Engineer: The target is a LexA family protein from Vagococcus, possibly a single domain of it: MNKANSEPTDKMVNVLEVISNFIDDEGYPPSIRDLCDLCFLKSTSAVHQYLDRLESRELIIRIPKVSRGLTITEKGKDILKQKNLASAENTN

The starting binder is a nanobody: EVKLVESGGGLVQPGGSLRLSCAASGSTLRLPITGWYRQTPGKQRDLVADITILGTTNYGDSVKGRFTISRDNTKNTVYLQMNSLKPEDTAVYYCYGKRSRDSEYWGQGTQVTVSS

Structure prediction before any mutation:
């Protein structure tokens, strides 16, 4: 069974949002350390666990052994789009 | 352009309570880190509390157990519930947000005065 069909947790979607916002602001993907700092995660292994789960659900793609080597997929962008629409009270 | 708007400050008696709100607006609705700093005249801004998008919180030593920071899941709003207020809590409270390594945002501040 492929876990790509399971719904991501709220925390996974929140991490994906941090990645997206970072790319938008900086013009390049966050490093493992950037995610530790922005999410108050105590270890790089915690970050890797989130990235593994996001990748297994096809929300990101990673380039092995490349610093900042991640990309948000179209599926990941769609998840964020739905979340942003659901959380917005005013779109003026 | 991210804009932070504070509300909820005011005058309260010792032992009283206030709830501060910080609403974020702009192209980004949710910040990885949002929180509150406070400043008295002649002093540096001190961390009061912050909360991450994952729900992890951090508190200054002087407010632990009395203040609670929380996030509204349906809005891009962060709250600071301040209980058991003391005269030494009197300060300007600033909403603070961090979106990335190089992107930081500050509100204009709201006055909290604790006086009998």
């Amino acid at each position: 069974m492929n876990k790509a069909n399971s719904e991501p947790t709220d925390k996974m979607v929140n991490v994906l949002e941090v990645i997206s916002n970072f790319i938008d602001d900086e013009g390049y993907p966050p490093s493992i350390r950037d995610l530790c700092d922005l999410c108050f995660l105590k270890s790089t292994s915690a970050v890797h666990q989130y990235l593994d789960r996001l990748e297994s659900r096809e929300l990101i793609i990673r380039i092995p052994k490349v610093s900042r080597g991640l990309t948000i997929t179209e599926k990941g962008k769609d998840i964020l789009k739905q979340k942003n629409l659901a959380s917005a009270e005013n779109t003026n | 352009e991210v804009k932070l708007v504070e509300s909820g400050g005011g005058l309260v008696q010792p032992g009283g309570s206030l709830r501060l709100s910080c609403a974020a607006s702009g192209s980004t609705l949710r910040l990885p880190i949002t929180g509150w700093y406070r400043q008295t005249p002649g002093k540096q801004r001190d961390l009061v509390a912050d909360i991450t998008i994952l729900g992890t919180t951090n508190y200054g030593d002087s407010v632990k157990g009395r203040f609670t920071i929380s996030r509204d899941n349906t809005k891009n709003t962060v709250y600071l519930q301040m209980n058991s207020l003391k005269p030494e809590d009197t300060a300007v409270y600033y909403c603070y947000g961090k979106r990335s390594r190089d992107s930081e945002y500050w509100g204009q501040g709201t006055q909290v005065t604790v006086s009998s």

Where is the site?

Analyst: It spans a helical stretch of the target from Lys11 to Glu26, the segment from Asp37 to Leu41, and neighbours including Tyr50, Lys83 and Asn84. Numbering runs sequentially along each chain, without an antibody scheme. Every structure and verdict here comes from computation, with nothing measured at the bench.

Engineer: The first round pairs N58K in CDR2 with R101L in CDR3. The starting design has no reliable pose, so their old contacts are unknown. Might this variant be expected to bind more poorly?

Analyst: No, it should bind better, and it becomes the incumbent, the design to beat. Lys58 rests against the target's Phe40, and Leu101 against its Phe22. Both offer aliphatic carbon to an aromatic ring, which may help, though their contributions can't be separated.

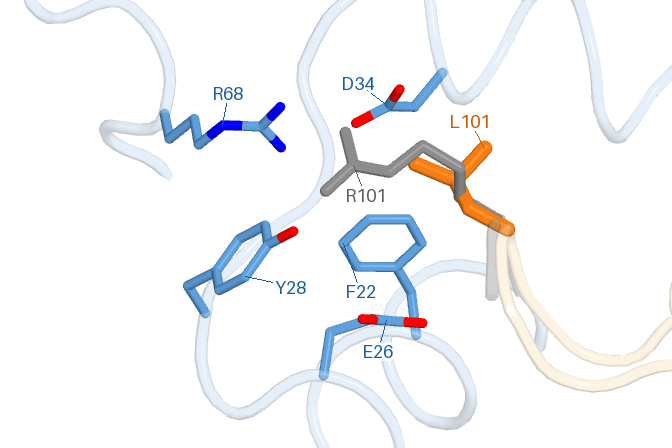
R101L near target Phe22, Glu26 and Tyr28, with the old side chain gray, the new one orange and target residues blue. Here and below, any dashes link polar atoms that lie close in one sampled model; the text counts only contacts that most of the models share.

Engineer: In CDR1, Arg30 hydrogen-bonds to the target's Asn14, forms a salt bridge with Glu17 and lies near the like-charged Lys83. True or false: with R30G, predicted binding falls below the incumbent's.

Analyst: False, it is about equal, so Arg30 stays. Glycine keeps only a backbone hydrogen bond to Glu17. Relief from repulsion may offset the lost bonds.

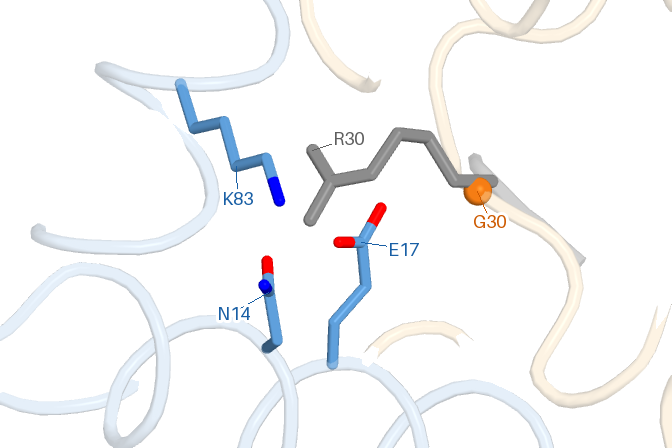
R30G beside target Asn14, Glu17 and Lys83.

Engineer: Lys58 lies against target Phe40. Does K58P improve predicted binding, or is it a liability?

Analyst: It's a liability, and no dependable pose emerges. Proline lacks lysine's reach and restricts the backbone, either of which could be responsible.

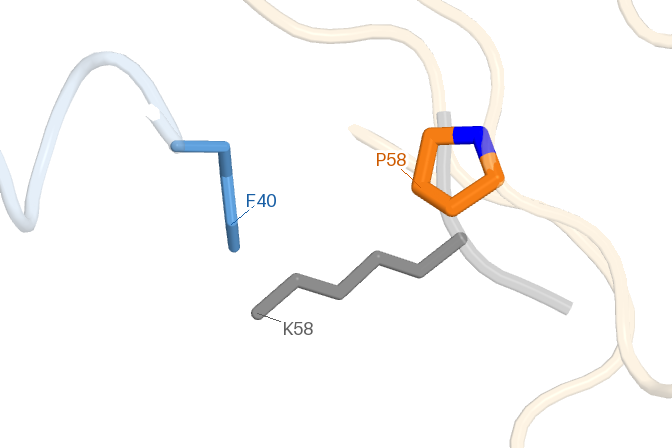
K58P beside target Phe40.

Engineer: Leu29 in CDR1 touches target Glu17. Should L29F go into affinity maturation?

Analyst: That's optional, as modelled binding seems unaffected, and the incumbent keeps leucine. The ring meets target Asn21 instead, apparently trading one contact for a comparable one.

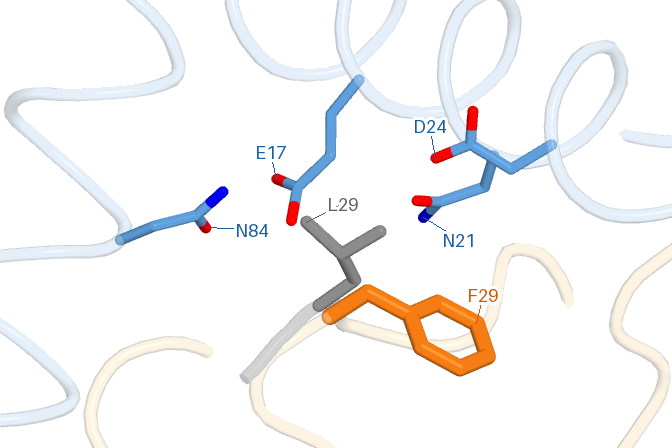
L29F near target Glu17, Asn21, Asp24 and Asn84.

Engineer: Thr52 in CDR2 sits against the target's Cys39 and Phe40. Any predicted binding penalty from T52S?

Analyst: None, it's a bonus, and we carry it forward. Serine keeps both contacts and adds a hydrogen bond to the Cys39 backbone. Dropping the methyl group probably lets the hydroxyl orient better.

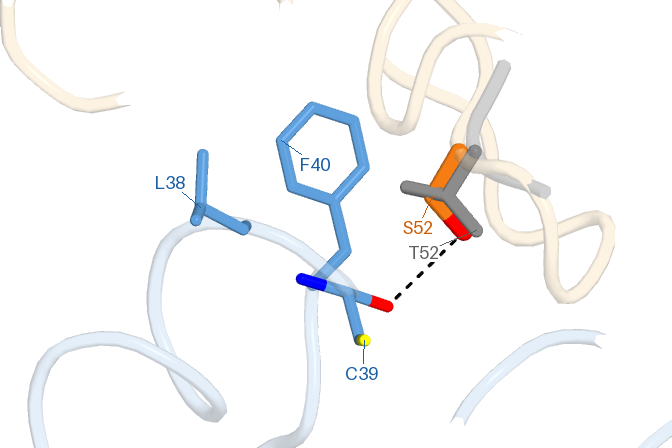
T52S beside target Leu38, Cys39 and Phe40.

Engineer: Ile33 in CDR1 contacts target Leu38 and Phe40. Is predicted binding preserved, improved or reduced following I33P?

Analyst: Greatly reduced. The nanobody docks differently, and Pro33 makes no consistent contact. Proline likely gives up hydrophobic packing while also distorting the loop.

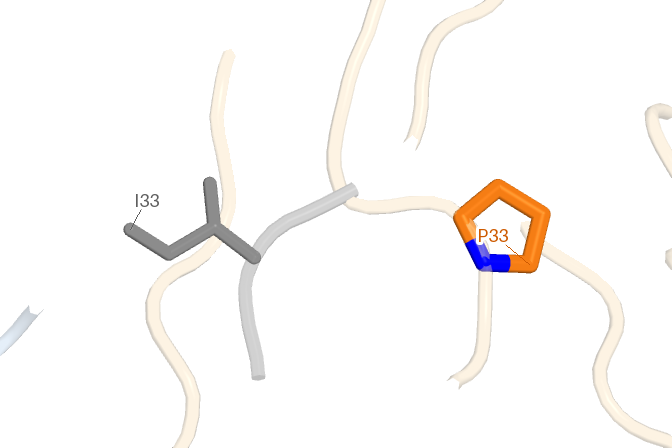
I33P with the old binder laid onto the new pose, and no target residue near enough to draw.

Engineer: Thr56 in CDR2 also touches target Phe40. Might T56I be expected to bind more poorly?

Analyst: No, it should bind better, and it joins the incumbent. The partner is still Phe40, but a fully nonpolar side chain plausibly suits that ring better than one bearing a hydroxyl.

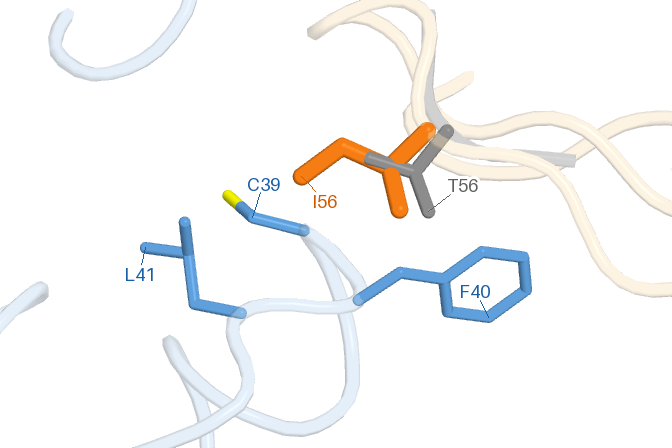
T56I beside target Cys39, Phe40 and Leu41.

Engineer: Leu54 in CDR2 nestles among the target's Lys11, Val15, Cys39, Leu41 and Tyr50. True or false: with L54Y, the binder is no longer predicted to match the incumbent.

Analyst: True, it falls far short and has no trustworthy pose. The pocket probably fits leucine closely, leaving little room for a long, rigid ring with a polar tip.

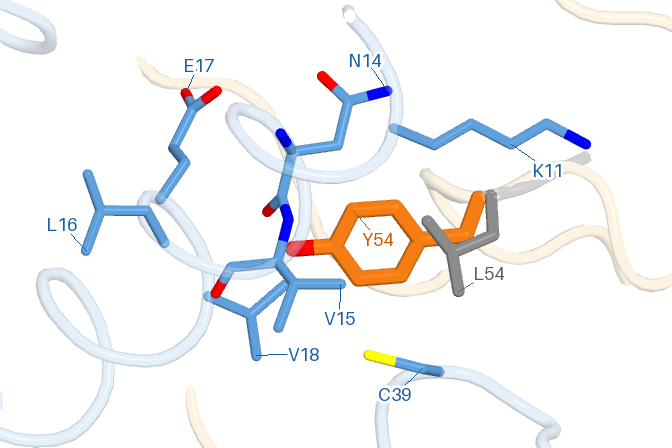
L54Y laid onto the earlier design's pose, near target Lys11, Asn14, Val15, Val18 and Cys39.

Engineer: This round combines L29S, R99G and S100N. Leu29 now touches target Glu17, Asn21 and Asn84. In CDR3, Arg99 hydrogen-bonds to Asn21 and forms a salt bridge with Asp25, while Ser100 contacts Phe22 and hydrogen-bonds to Asp25 and Glu26. Is the set a predicted improvement or a liability?

Analyst: A liability. Ser29 hydrogen-bonds to Asn21, and Asn100 to Asp25 and the Asn21 backbone, but the hydrogen bond to Glu26 goes and Gly99 only grazes Leu38. Elsewhere, the binder's Ile53 gains contact with target Val18 as its Pro32 loses it. The missing salt bridge is a plausible cause, but no mutation is isolated.

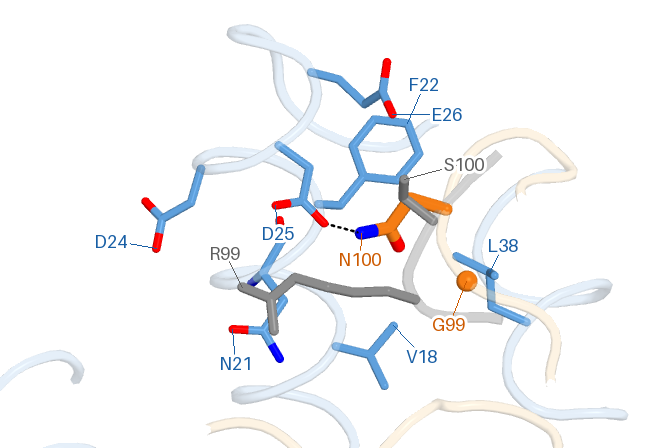
S100N and R99G near target Asn21, Phe22, Asp25, Glu26 and Leu38.

Engineer: Arg30 still bonds to target Asn14 and Glu17 beside Lys83, and its backbone now reaches Asn21 too. Should R30K go into affinity maturation?

Analyst: Optional again: computed binding is about level, and we leave it out. Lysine leans on Glu17 without the bonds and remains near Lys83, while binder Ile53 picks up Val18. Arginine's bonds seem to add little overall.

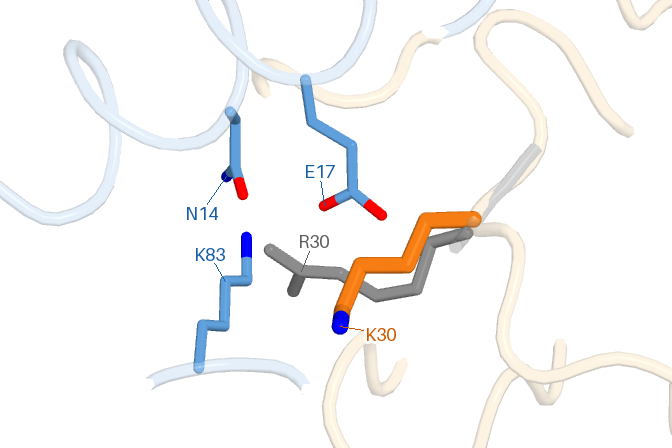
R30K beside target Asn14, Glu17 and Lys83.

Engineer: Ile51 in CDR2 only brushes target Phe40. Any predicted penalty from I51Y?

Analyst: Yes, a penalty. Tyrosine gets no better hold on Phe40, and binder Pro32 loses target Leu38. This position usually faces the nanobody's core, so extra bulk may displace the neighbouring loops.

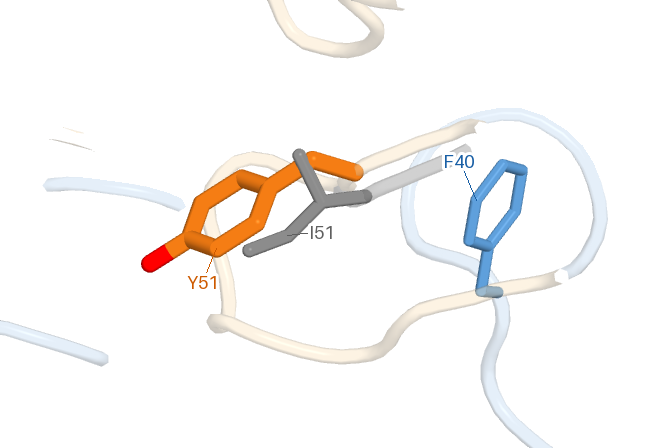
I51Y near target Phe40.

Engineer: Now S52G, L54M and R99G together. Ser52 bonds to the target's Cys39 backbone, Leu54 fills the pocket by Val15, and Arg99 pairs with Asp25. Is modelled binding preserved, improved or reduced?

Analyst: Sharply reduced, with no credible pose. The glycines cannot make the old side-chain bonds, and methionine changes the shape offered to the pocket. Any of them could contribute.

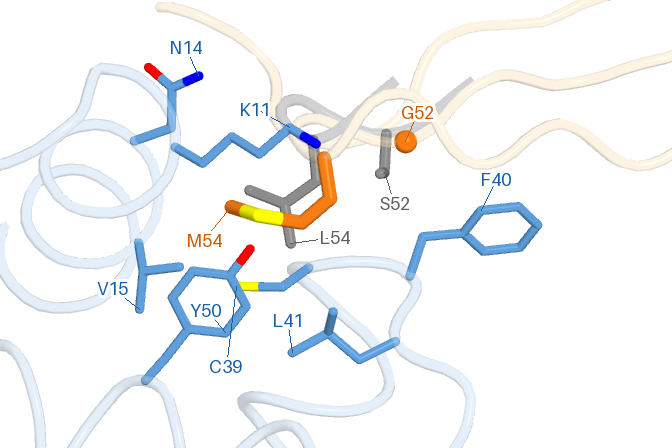
L54M and S52G near target Lys11, Val15, Cys39, Phe40, Leu41 and Tyr50.

Engineer: Back to Arg30, with its salt bridge to target Glu17 and its positive neighbour Lys83. Might R30N be expected to bind more poorly?

Analyst: No, it should bind better, and it makes the new incumbent. Asparagine hydrogen-bonds to Glu17 and keeps the backbone bonds to Glu17 and Asn21. The likely advantage is keeping a side-chain bond while shedding the charge: glycine does only the latter, and lysine neither. Binder Ile53 gains Val18, but it does with lysine too.

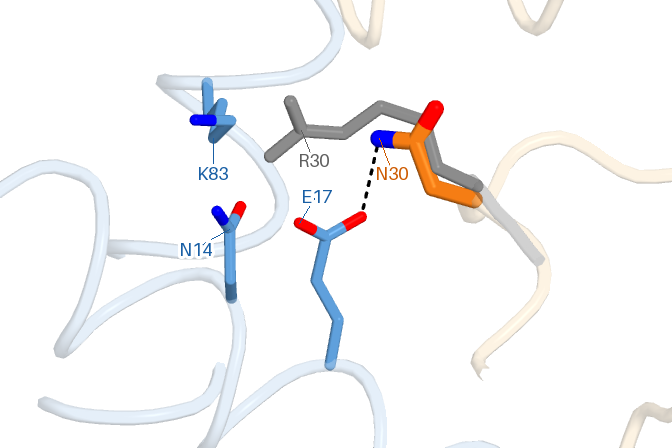
R30N beside target Asn14, Glu17 and Lys83.

Engineer: Take I33T with S52D. Ile33 lies on target Leu38 and Phe40, and Ser52 bonds to the Cys39 backbone. True or false: predicted binding drops below the incumbent's.

Analyst: True, by a wide margin, and the pose becomes uncertain. Both mutations add polarity at a largely hydrophobic patch, and aspartate cannot normally donate a hydrogen bond as serine does. Either or both may be at fault.

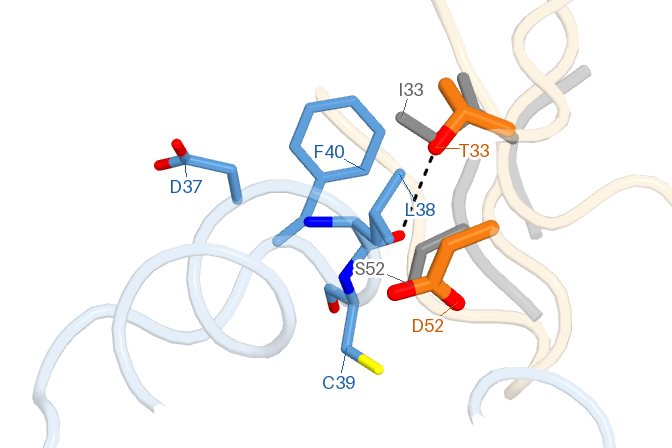
S52D and I33T near target Asp37, Leu38, Cys39 and Phe40.

Engineer: Thr28 in CDR1 makes glancing contact with target Asn84. Does T28D help predicted binding, or is it a liability?

Analyst: It's a liability. Asp28 finds no stable partner. The binder also loses Leu29's contact with Asn21, Asn30's backbone bond to Glu17 and Ile53's contact with Glu17, which suggests that the loop shifts.

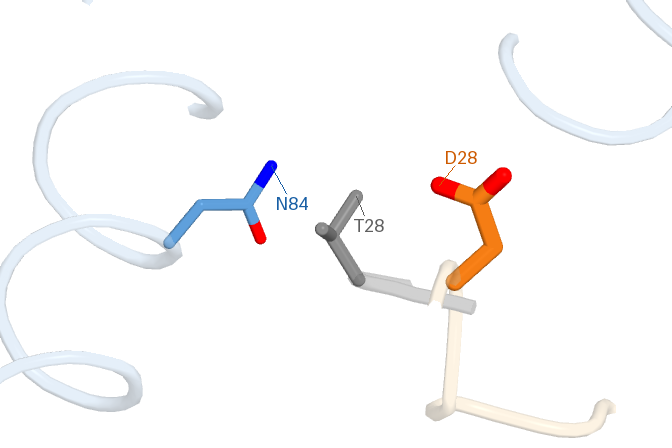
T28D near target Asn84.

Engineer: This round has P32A, D102T and S103V. Pro32 touches target Val18 and Leu38. In CDR3, Asp102 sits near the like-charged Glu26, and Ser103 hydrogen-bonds to Asp25. Should they go into affinity maturation?

Analyst: Yes, they seem to boost modelled binding, and the incumbent takes all three. Ala32 keeps proline's contacts, Thr102 bonds to Glu26 through both backbone and side chain, and Val103 rests on Asp25 without the hydrogen bond. Binder Ile53 loses Glu17. Replacing repulsion with bonding at Glu26 is an appealing explanation, but the credit belongs to the set.

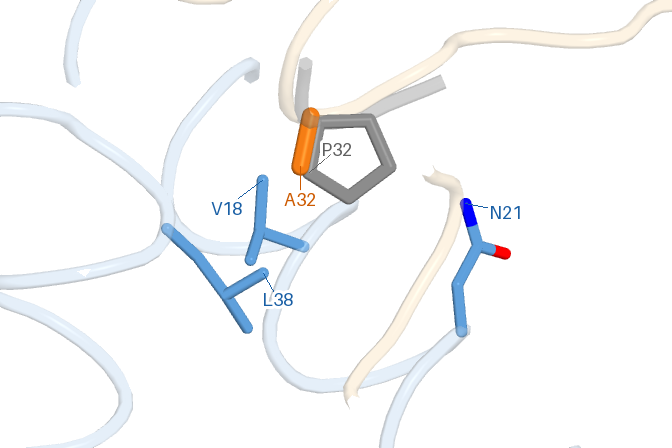
P32A near target Val18, Asn21 and Leu38.

Engineer: Asp50 in CDR2 lies against target Phe40. Any predicted penalty from D50K?

Analyst: None, and no bonus either, so aspartate stays. Lysine touches the same ring, which suggests that the sign of the charge matters little here.

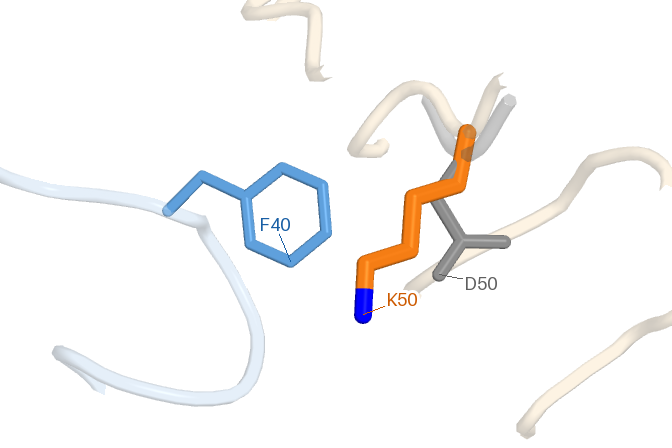
D50K beside target Phe40.

Engineer: Which design comes out best overall?

Analyst: The one carrying R30N, P32A, T52S, T56I, N58K, R101L, D102T and S103V. It has a confident modelled interface and is predicted to bind far better than the start.

Its sequence is: EVKLVESGGGLVQPGGSLRLSCAASGSTLNLAITGWYRQTPGKQRDLVADISILGITKYGDSVKGRFTISRDNTKNTVYLQMNSLKPEDTAVYYCYGKRSLTVEYWGQGTQVTVSS

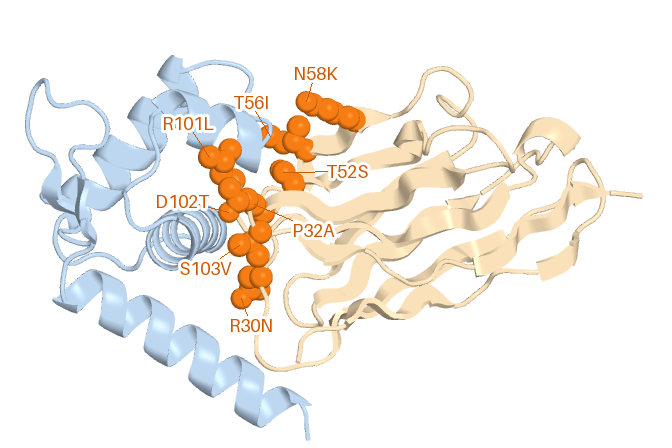
The final complex, with the target pale blue, the binder pale orange and side chains that differ from the start as orange spheres.

Engineer: So what does this target want from a binder?

Analyst: The predictions favor nonpolar packing around the target's Leu38 and Phe40, from binder Ile33, Ile56 and probably the stem of Lys58. They favor leucine at binder position 54, in the pocket by Val15, and a small hydroxyl at 52 for the Cys39 backbone.

Along the target's acidic helix, they favor a neutral hydrogen-bonding residue at binder position 30, facing Glu17. The best design also sets Arg99 against Asp25, Ser100 and Thr102 against Glu26, and Leu101 on Phe22, though these are never tested singly.

They argue against proline at binder positions 33 and 58, tyrosine at 51 and 54, and aspartate at 28. More tentatively, they suggest avoiding glycine at 99, aspartate at 102 and added polarity beside the target's Phe40.